# Changing a nanobody against a Caulobacter CPCC protein

The target is a cysteine-rich CPCC domain-containing protein from Caulobacter.

Target sequence: MACACCGYVGLVERGSYEICRICFWEDDPFQFANPTCCGGANPPSLVEAQRSYAEHGVGELRFASNVRKVRWTDRKDRAWRPFEDGDHISTGTLADFDGVPYWMRNR

Starting nanobody, numbered sequentially along the chain: QVQLQESGGGLVQAGGSLRLSCAGSGRLDDDYVVAWFRQAPGKEREFVSSINLRRGKTVYRDSVKGRFTIARDNAANAVYLQMNSLKPEDTAVYYCAALNLRNYELYWGQGTQVTVSS

Co-folded model of the target and the binder:
Amino acid sequence: MACACCGYVGLVERGSYEICRICFWEDDPFQFANPTCCGGANPPSLVEAQRSYAEHGVGELRFASNVRKVRWTDRKDRAWRPFEDGDHISTGTLADFDGVPYWMRNR
Amino acid sequence: QVQLQESGGGLVQAGGSLRLSCAGSGRLDDDYVVAWFRQAPGKEREFVSSINLRRGKTVYRDSVKGRFTIARDNAANAVYLQMNSLKPEDTAVYYCAALNLRNYELYWGQGTQVTVSS
């Protein structure tokens, strides 16, 4: 399964708090369902971690020595994209996890 | 289906301890992640800790690491949260959640109040 932070395929289970070896994002199901929400298993939000990965190659700078560089054998999910303003959940309450990624909801 | 009931909340002095329990009416088998959340008045619900029941992996928010321990109690069909070295900022309603990793069904408890006085 694709890591929500970097888009690379490497997770075994969605929402099981597995750590991505490429970007070091922890697959928290509640941050998965709420990409702008911080303070889960990961201190930054998913959106913040995606920006950090794009800029620095890691979900959080403190883990820069923990990540590995992408190799040509690594597979990125073609459907994955960074979170966009149009993907917002428009409520004042947190959404419950249902396993559906934000990048698949608009299809 | 699972119904969750939290217990063990109460009033405690700063530096004290409480043990919360999240008991399931249905079996909390290895297909579940069980998590504790908390919500203080006027604040959003925030993650505290989780346990993957198949793998035994535990996760903690940074502010509770070293003070809180989450563990499974198979005999009671429950998950507990041992909270040590409690601080006034730990005051909140604590909620249990159970996520089935096979079907993504999510269940919430009703909450238990924890109050830490200085």

All structures and outcomes here are computed predictions, untested by experiment.

## Variant 1: Y104H

Tyr104, in the nanobody's CDR3 loop, rests against the target's Phe97, Asp98 and Gly99. With histidine in its place, predicted affinity decreases, and the starting design remains the parent, the design on which changes are made. No reliable binding pose emerges, perhaps because the smaller, more polar ring covers this target loop poorly.

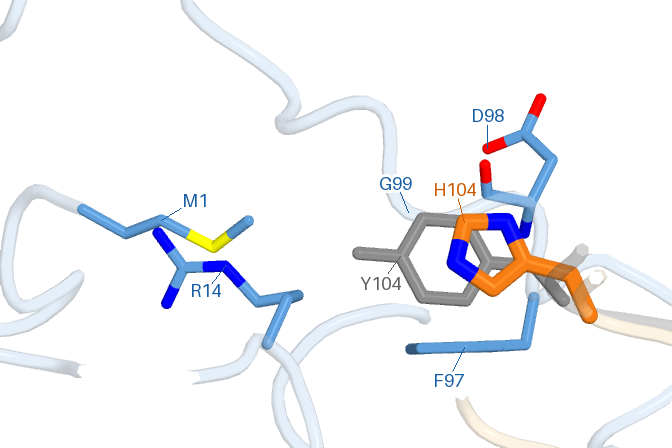
Y104H beside the target's Phe97, Asp98 and Gly99, with the old side chain gray, the new one orange and target residues blue. Throughout, dashed lines are the polar contacts of just the one model drawn; the text follows the consensus of the predictions, so the two can differ.

## Variant 2: K57V and L101Y

Lys57 in CDR2 forms a salt bridge with the target's Glu26, while Leu101 in CDR3 grazes the target's Gly15. Changing both makes the modelled interaction much weaker, with no dependable pose. Valine removes a charge and tyrosine adds bulk, so either could be responsible.

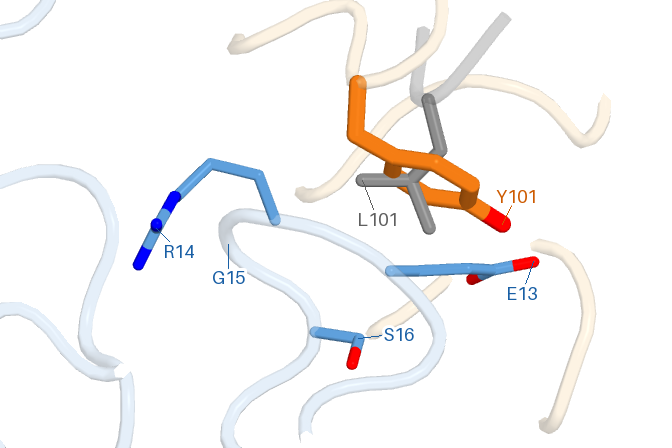
L101Y near the target's Arg14, Gly15 and Ser16.

## Variant 3: V59L and Y104D

Val59 in CDR2 touches the target's Tyr17 and Ala41, and Tyr104 covers the target loop around Asp98. Predicted affinity decreases sharply, and the nanobody's placement becomes uncertain. Trading a ring for a negative charge near Asp98 is a plausible cause, though the larger leucine may contribute.

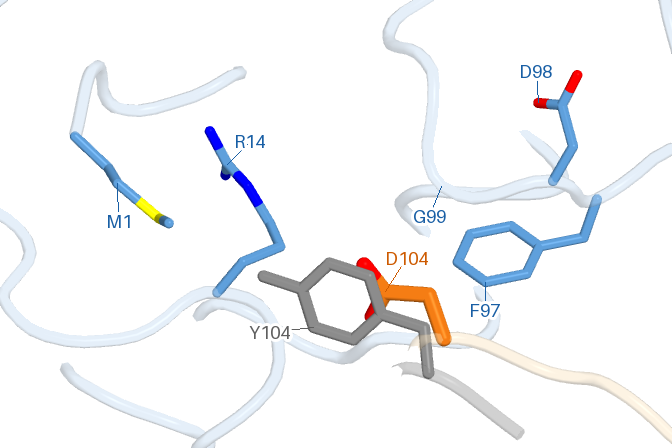
Y104D beside the target's Phe97, Asp98 and Gly99.

## Variant 4: L99D and L106P

In CDR3, Leu99 meets the target's Pro29 and Phe97, and Leu106 lies against its Asp96. The modelled interaction gets far weaker, leaving no trustworthy pose. Aspartate may bury a charge in a greasy patch and proline may distort the loop, but their effects cannot be separated.

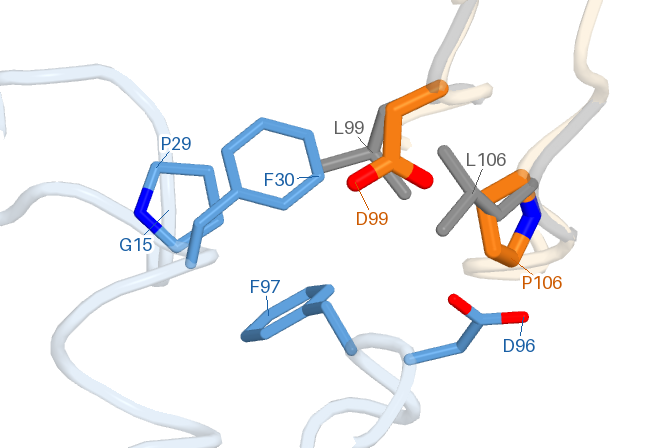
L99D and L106P laid onto the parent's pose, near the target's Pro29, Asp96 and Phe97.

## Variant 5: N52F

Asn52 in CDR2 only brushes the target's Ser16. With phenylalanine, predicted affinity increases greatly, and this variant becomes the parent.

The ring lies against the target's Ser16 and Tyr17. The nanobody's Arg55 also gains a hydrogen bond to the Ser16 backbone, and its Leu101 settles against the target's Gly15 and Ser16. The larger, nonpolar side chain probably fills spare room and helps seat the neighboring loops.

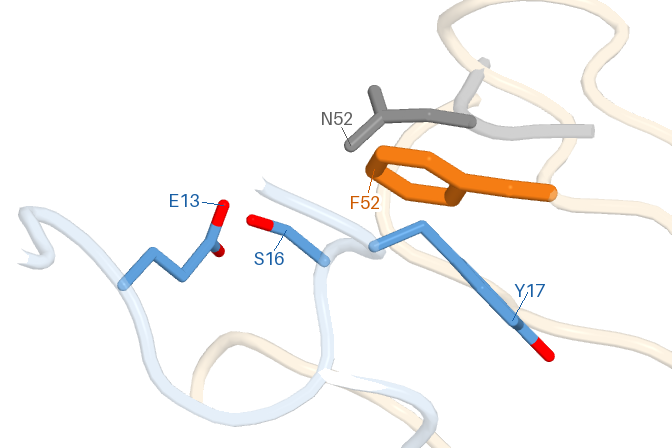
N52F with the target's Glu13, Ser16 and Tyr17.

## Variant 6: S50W

Ser50 in CDR2 hydrogen-bonds to the target's Tyr17. Tryptophan makes the modelled interaction much weaker, and no convincing pose remains. The hydroxyl is gone, and the double ring probably cannot fit where serine sits.

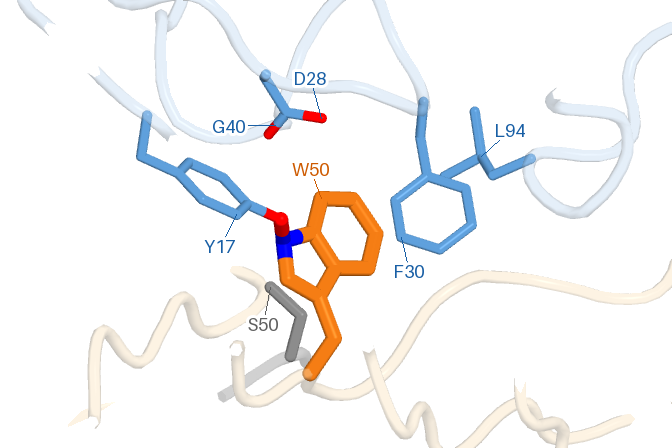
S50W among the target's Tyr17, Asp28 and Phe30.

## Variant 7: L106I

In the current parent, Leu106 touches the target's Leu94. Predicted affinity is essentially unchanged with isoleucine, so the parent keeps leucine. The Leu94 contact persists, suggesting that either branching pattern suits this hydrophobic spot.

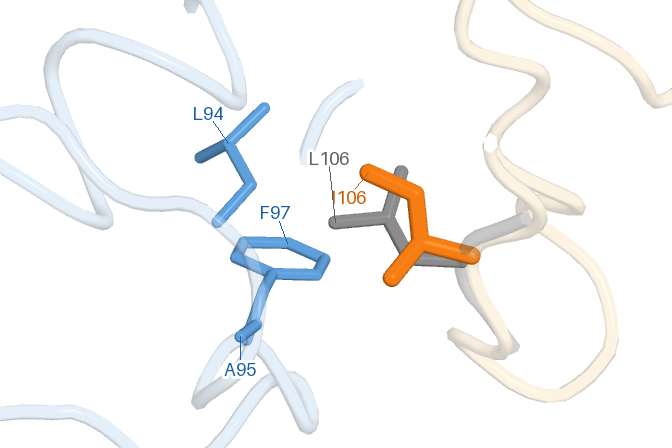
L106I near the target's Leu94, Ala95 and Phe97.

## Variant 8: V33W and Y104W

Val33 in CDR1 contacts the target's Tyr17 and Phe30, while Tyr104 now meets the target's Arg14 as well as Phe97, Asp98 and Gly99. With tryptophan at both positions, the modelled interaction gets stronger, and both changes carry forward.

Trp33 keeps valine's contacts, hydrogen-bonds to Tyr17 and reaches the target's Pro29 and Leu94. Trp104 adds the target's Pro29 and Phe32. The nanobody's Leu101 takes over a Pro29 contact from Leu99, while its Ala35 and Phe47 lose touch with the target's Phe30 and Gly40, respectively. Broader ring packing seems to outweigh these losses, though this variant alone cannot divide the credit.

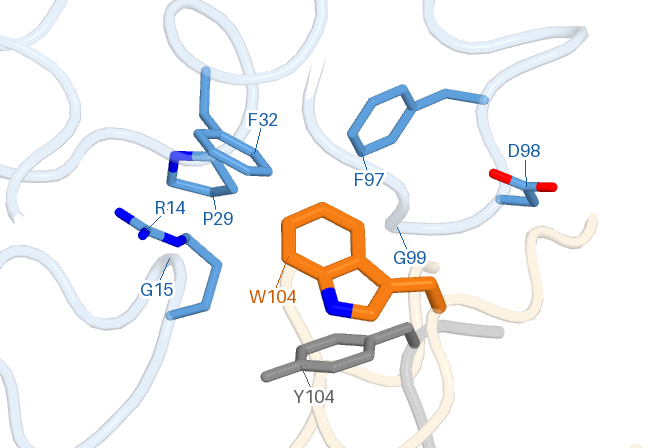
Y104W among the target's Arg14, Pro29, Phe32 and Phe97.

## Variant 9: W104Y

Trp104, which spans the target's Arg14, Pro29, Phe32 and the Phe97 loop, returns to tyrosine while Trp33 stays. Predicted affinity decreases. Tyrosine reaches only Phe97, Asp98 and Gly99. This isolates a contribution from Trp104, probably because its larger ring bridges separate stretches of the target.

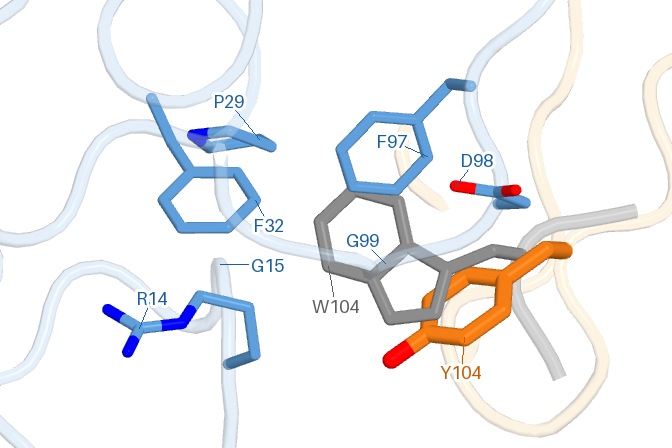
W104Y with the target's Arg14, Pro29, Phe32 and Phe97.

## Variant 10: R54S

In this parent, Arg54 in CDR2 forms a salt bridge with the target's Glu13. The modelled interaction gets much weaker with serine. Ser54 finds no lasting partner, and the nanobody's Arg55 loses a hydrogen bond to the target's Tyr17 backbone. The charge pair may hold this part of CDR2 in position.

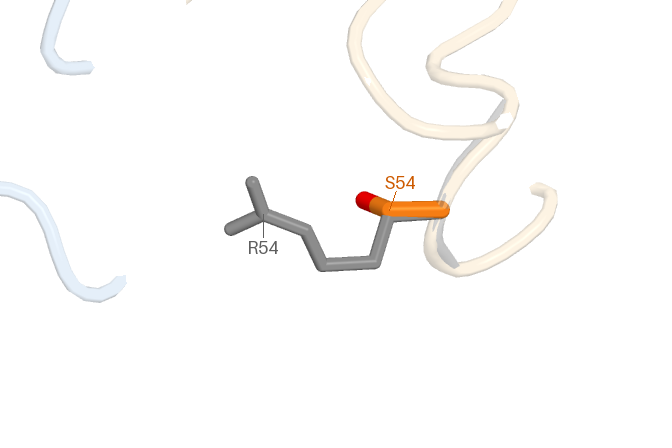
R54S with the parent laid onto the new pose and no target residue close enough to draw.

## Variant 11: W104L

Leucine replaces Trp104, the ring lying between the target's Arg14, Phe32 and Phe97. Predicted affinity decreases steeply, and the pose is no longer well defined. Hydrophobicity alone appears insufficient here, where a broad, flat side chain seems to fit best.

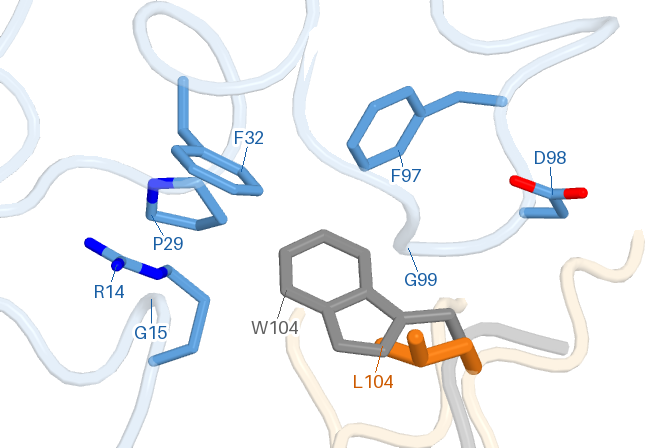
W104L laid onto the parent's pose, near the target's Arg14, Phe32 and Phe97.

## Variant 12: K57Y

Lys57 lies along the target's Tyr17 and pairs with its Glu26. Tyrosine makes the modelled interaction weaker. It still touches Tyr17 and hydrogen-bonds to Glu26, but the nanobody's Arg55 no longer packs against Tyr17. A neutral hydroxyl is probably only a partial substitute for the positive charge.

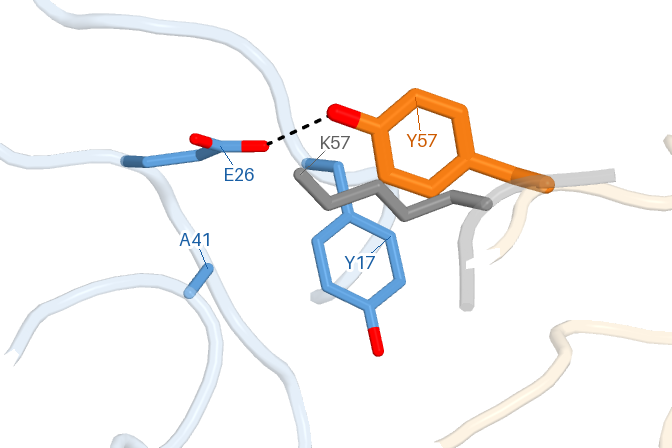
K57Y with the target's Tyr17, Glu26 and Ala41.

## Variant 13: S50L and K57Y

The same replacement of Lys57, partner of the target's Glu26, comes with leucine at Ser50, which now just skims the target's Tyr17. Predicted affinity decreases greatly, with no reliable pose. Since K57Y alone costs less, Leu50 probably adds to the damage through crowding, as Trp50 may have done.

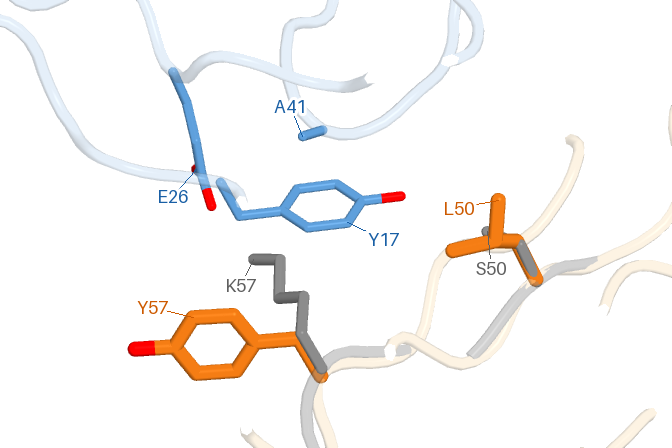
K57Y and S50L laid onto the parent's pose, with the target's Tyr17, Glu26 and Ala41.

## Variant 14: R54K

Arg54, paired with the target's Glu13, becomes lysine. The modelled interaction stays about as strong, and the parent retains arginine. Lysine makes the same salt bridge. Set beside the serine result, this suggests that a positive charge on a long side chain is what matters.

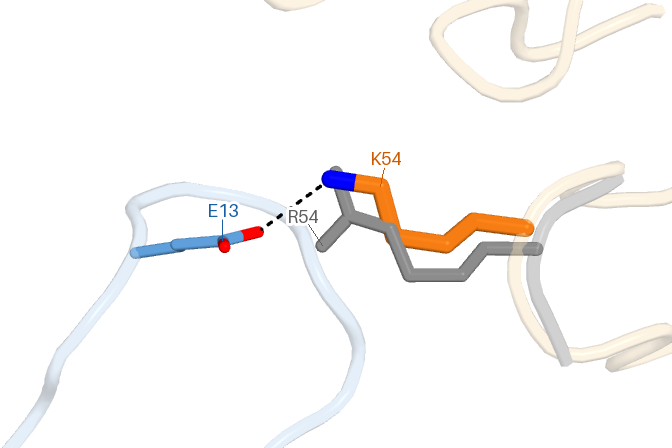
R54K beside the target's Glu13.

## Variant 15: L106Q

Leu106, resting on the target's Leu94, becomes polar glutamine. Predicted affinity decreases. Gln106 hydrogen-bonds to the target's Asn34 instead, and the pose shifts. The nanobody's Phe47 leaves the target's Phe30, and Arg55 in CDR2 loses its hold on the target's Tyr17. The new hydrogen bond apparently does not repay these losses.

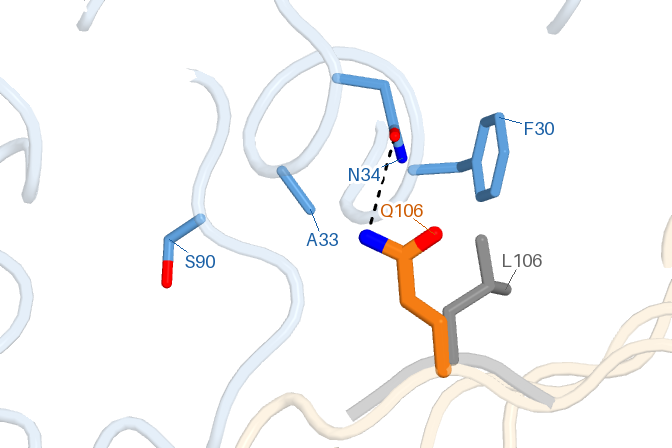
L106Q with the parent laid onto the new pose, near the target's Phe30, Ala33 and Asn34.

## Variant 16: K57R and W104S

Lys57 meets the target's Tyr17 and Glu26, and Trp104 covers the target patch around Phe32 and Phe97. Together, the changes make the modelled interaction far weaker and leave the pose uncertain. Arginine preserves the charge, so the missing ring is the likelier cause, although K57R is not tested alone.

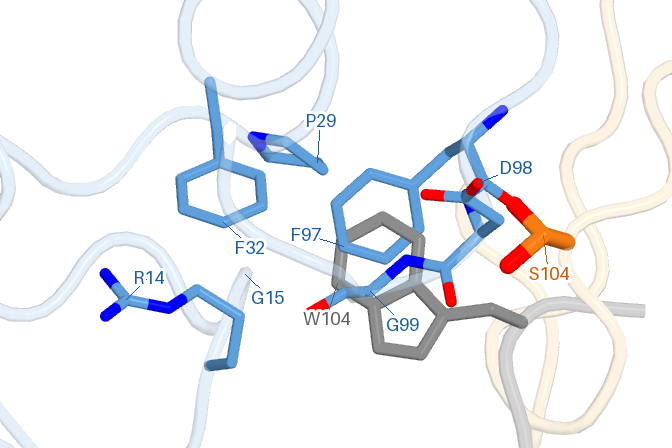
W104S among the target's Arg14, Pro29, Phe32 and Phe97.

## Variant 17: K57N

Asparagine replaces Lys57 next to the target's Tyr17 and Glu26. There is a large decrease in predicted affinity. Asn57 makes no persistent contact, and the nanobody adopts a different pose. Short and neutral, it gives up both charge and reach, which may explain why it fares worse than tyrosine.

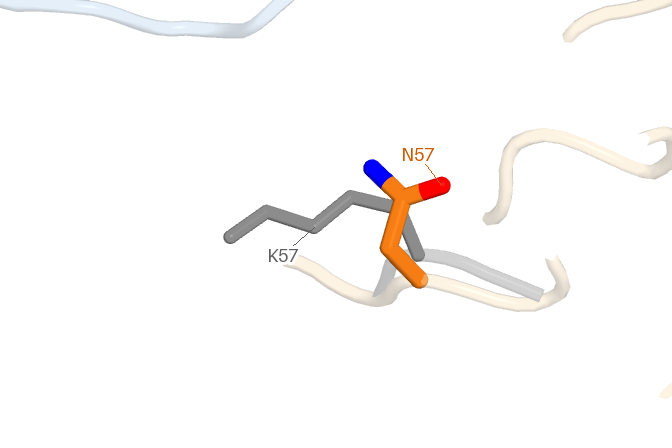
K57N with the parent laid onto the new pose and no target residue near enough to show.

## Variant 18: R55T

Arg55 in CDR2 hydrogen-bonds to the backbone of the target's Ser16 and Tyr17 and leans on Tyr17. With threonine, the modelled interaction gets weaker, so the parent stands. Thr55 has no stable contact with the target, probably because it is too short to reach.

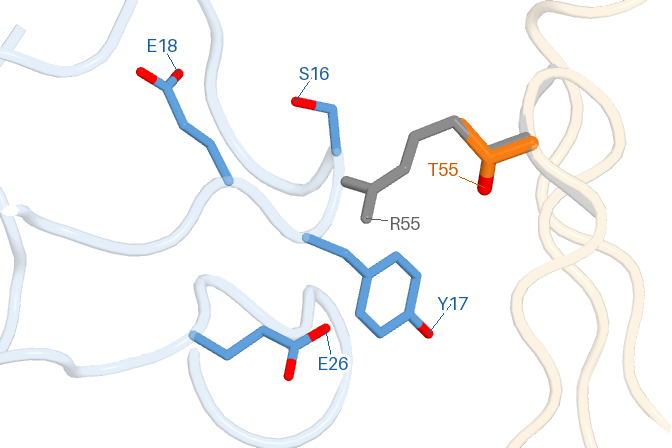
R55T near the target's Ser16, Tyr17 and Glu18.

## The final design: V33W, N52F and Y104W

Variant 8 is the best design overall. Its predicted affinity is far higher than the starting nanobody's, though confidence in the modelled interface is only moderate.

Final sequence: QVQLQESGGGLVQAGGSLRLSCAGSGRLDDDYWVAWFRQAPGKEREFVSSIFLRRGKTVYRDSVKGRFTIARDNAANAVYLQMNSLKPEDTAVYYCAALNLRNWELYWGQGTQVTVSS

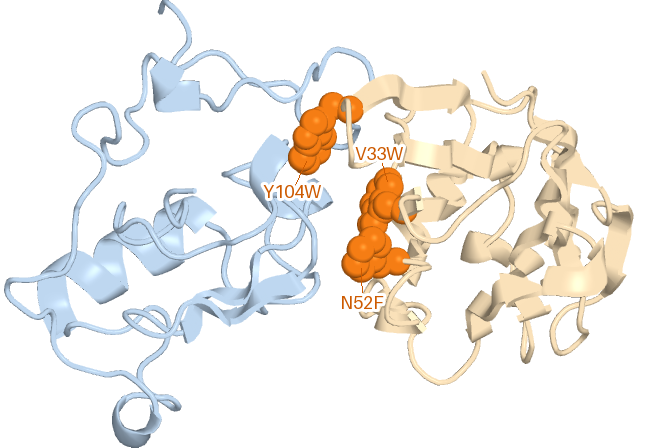
The final complex, with the target pale blue, the nanobody pale orange and the V33W, N52F and Y104W side chains as orange spheres.

## What this target wants from a binder

The predictions favor large aromatic side chains over the target's rings and loops. The binder's Phe52 covers the target's Ser16 and Tyr17, and Trp104 links the target's Arg14, Pro29 and Phe32 to its Phe97 loop. The binder's Trp33 sits among the target's Tyr17, Pro29, Phe30 and Leu94, although its separate contribution is unknown. At binder position 106, leucine and isoleucine suit Leu94 about equally.

In CDR2, the predictions favor long, positive side chains: arginine or lysine at 54 for the target's Glu13, lysine at 57 for its Glu26, and arginine at 55 for its Ser16 and Tyr17 backbone.

They argue against shortening or neutralizing those binder residues, shrinking the ring at 104, putting polar glutamine at 106, or replacing the small Ser50 with something bulky.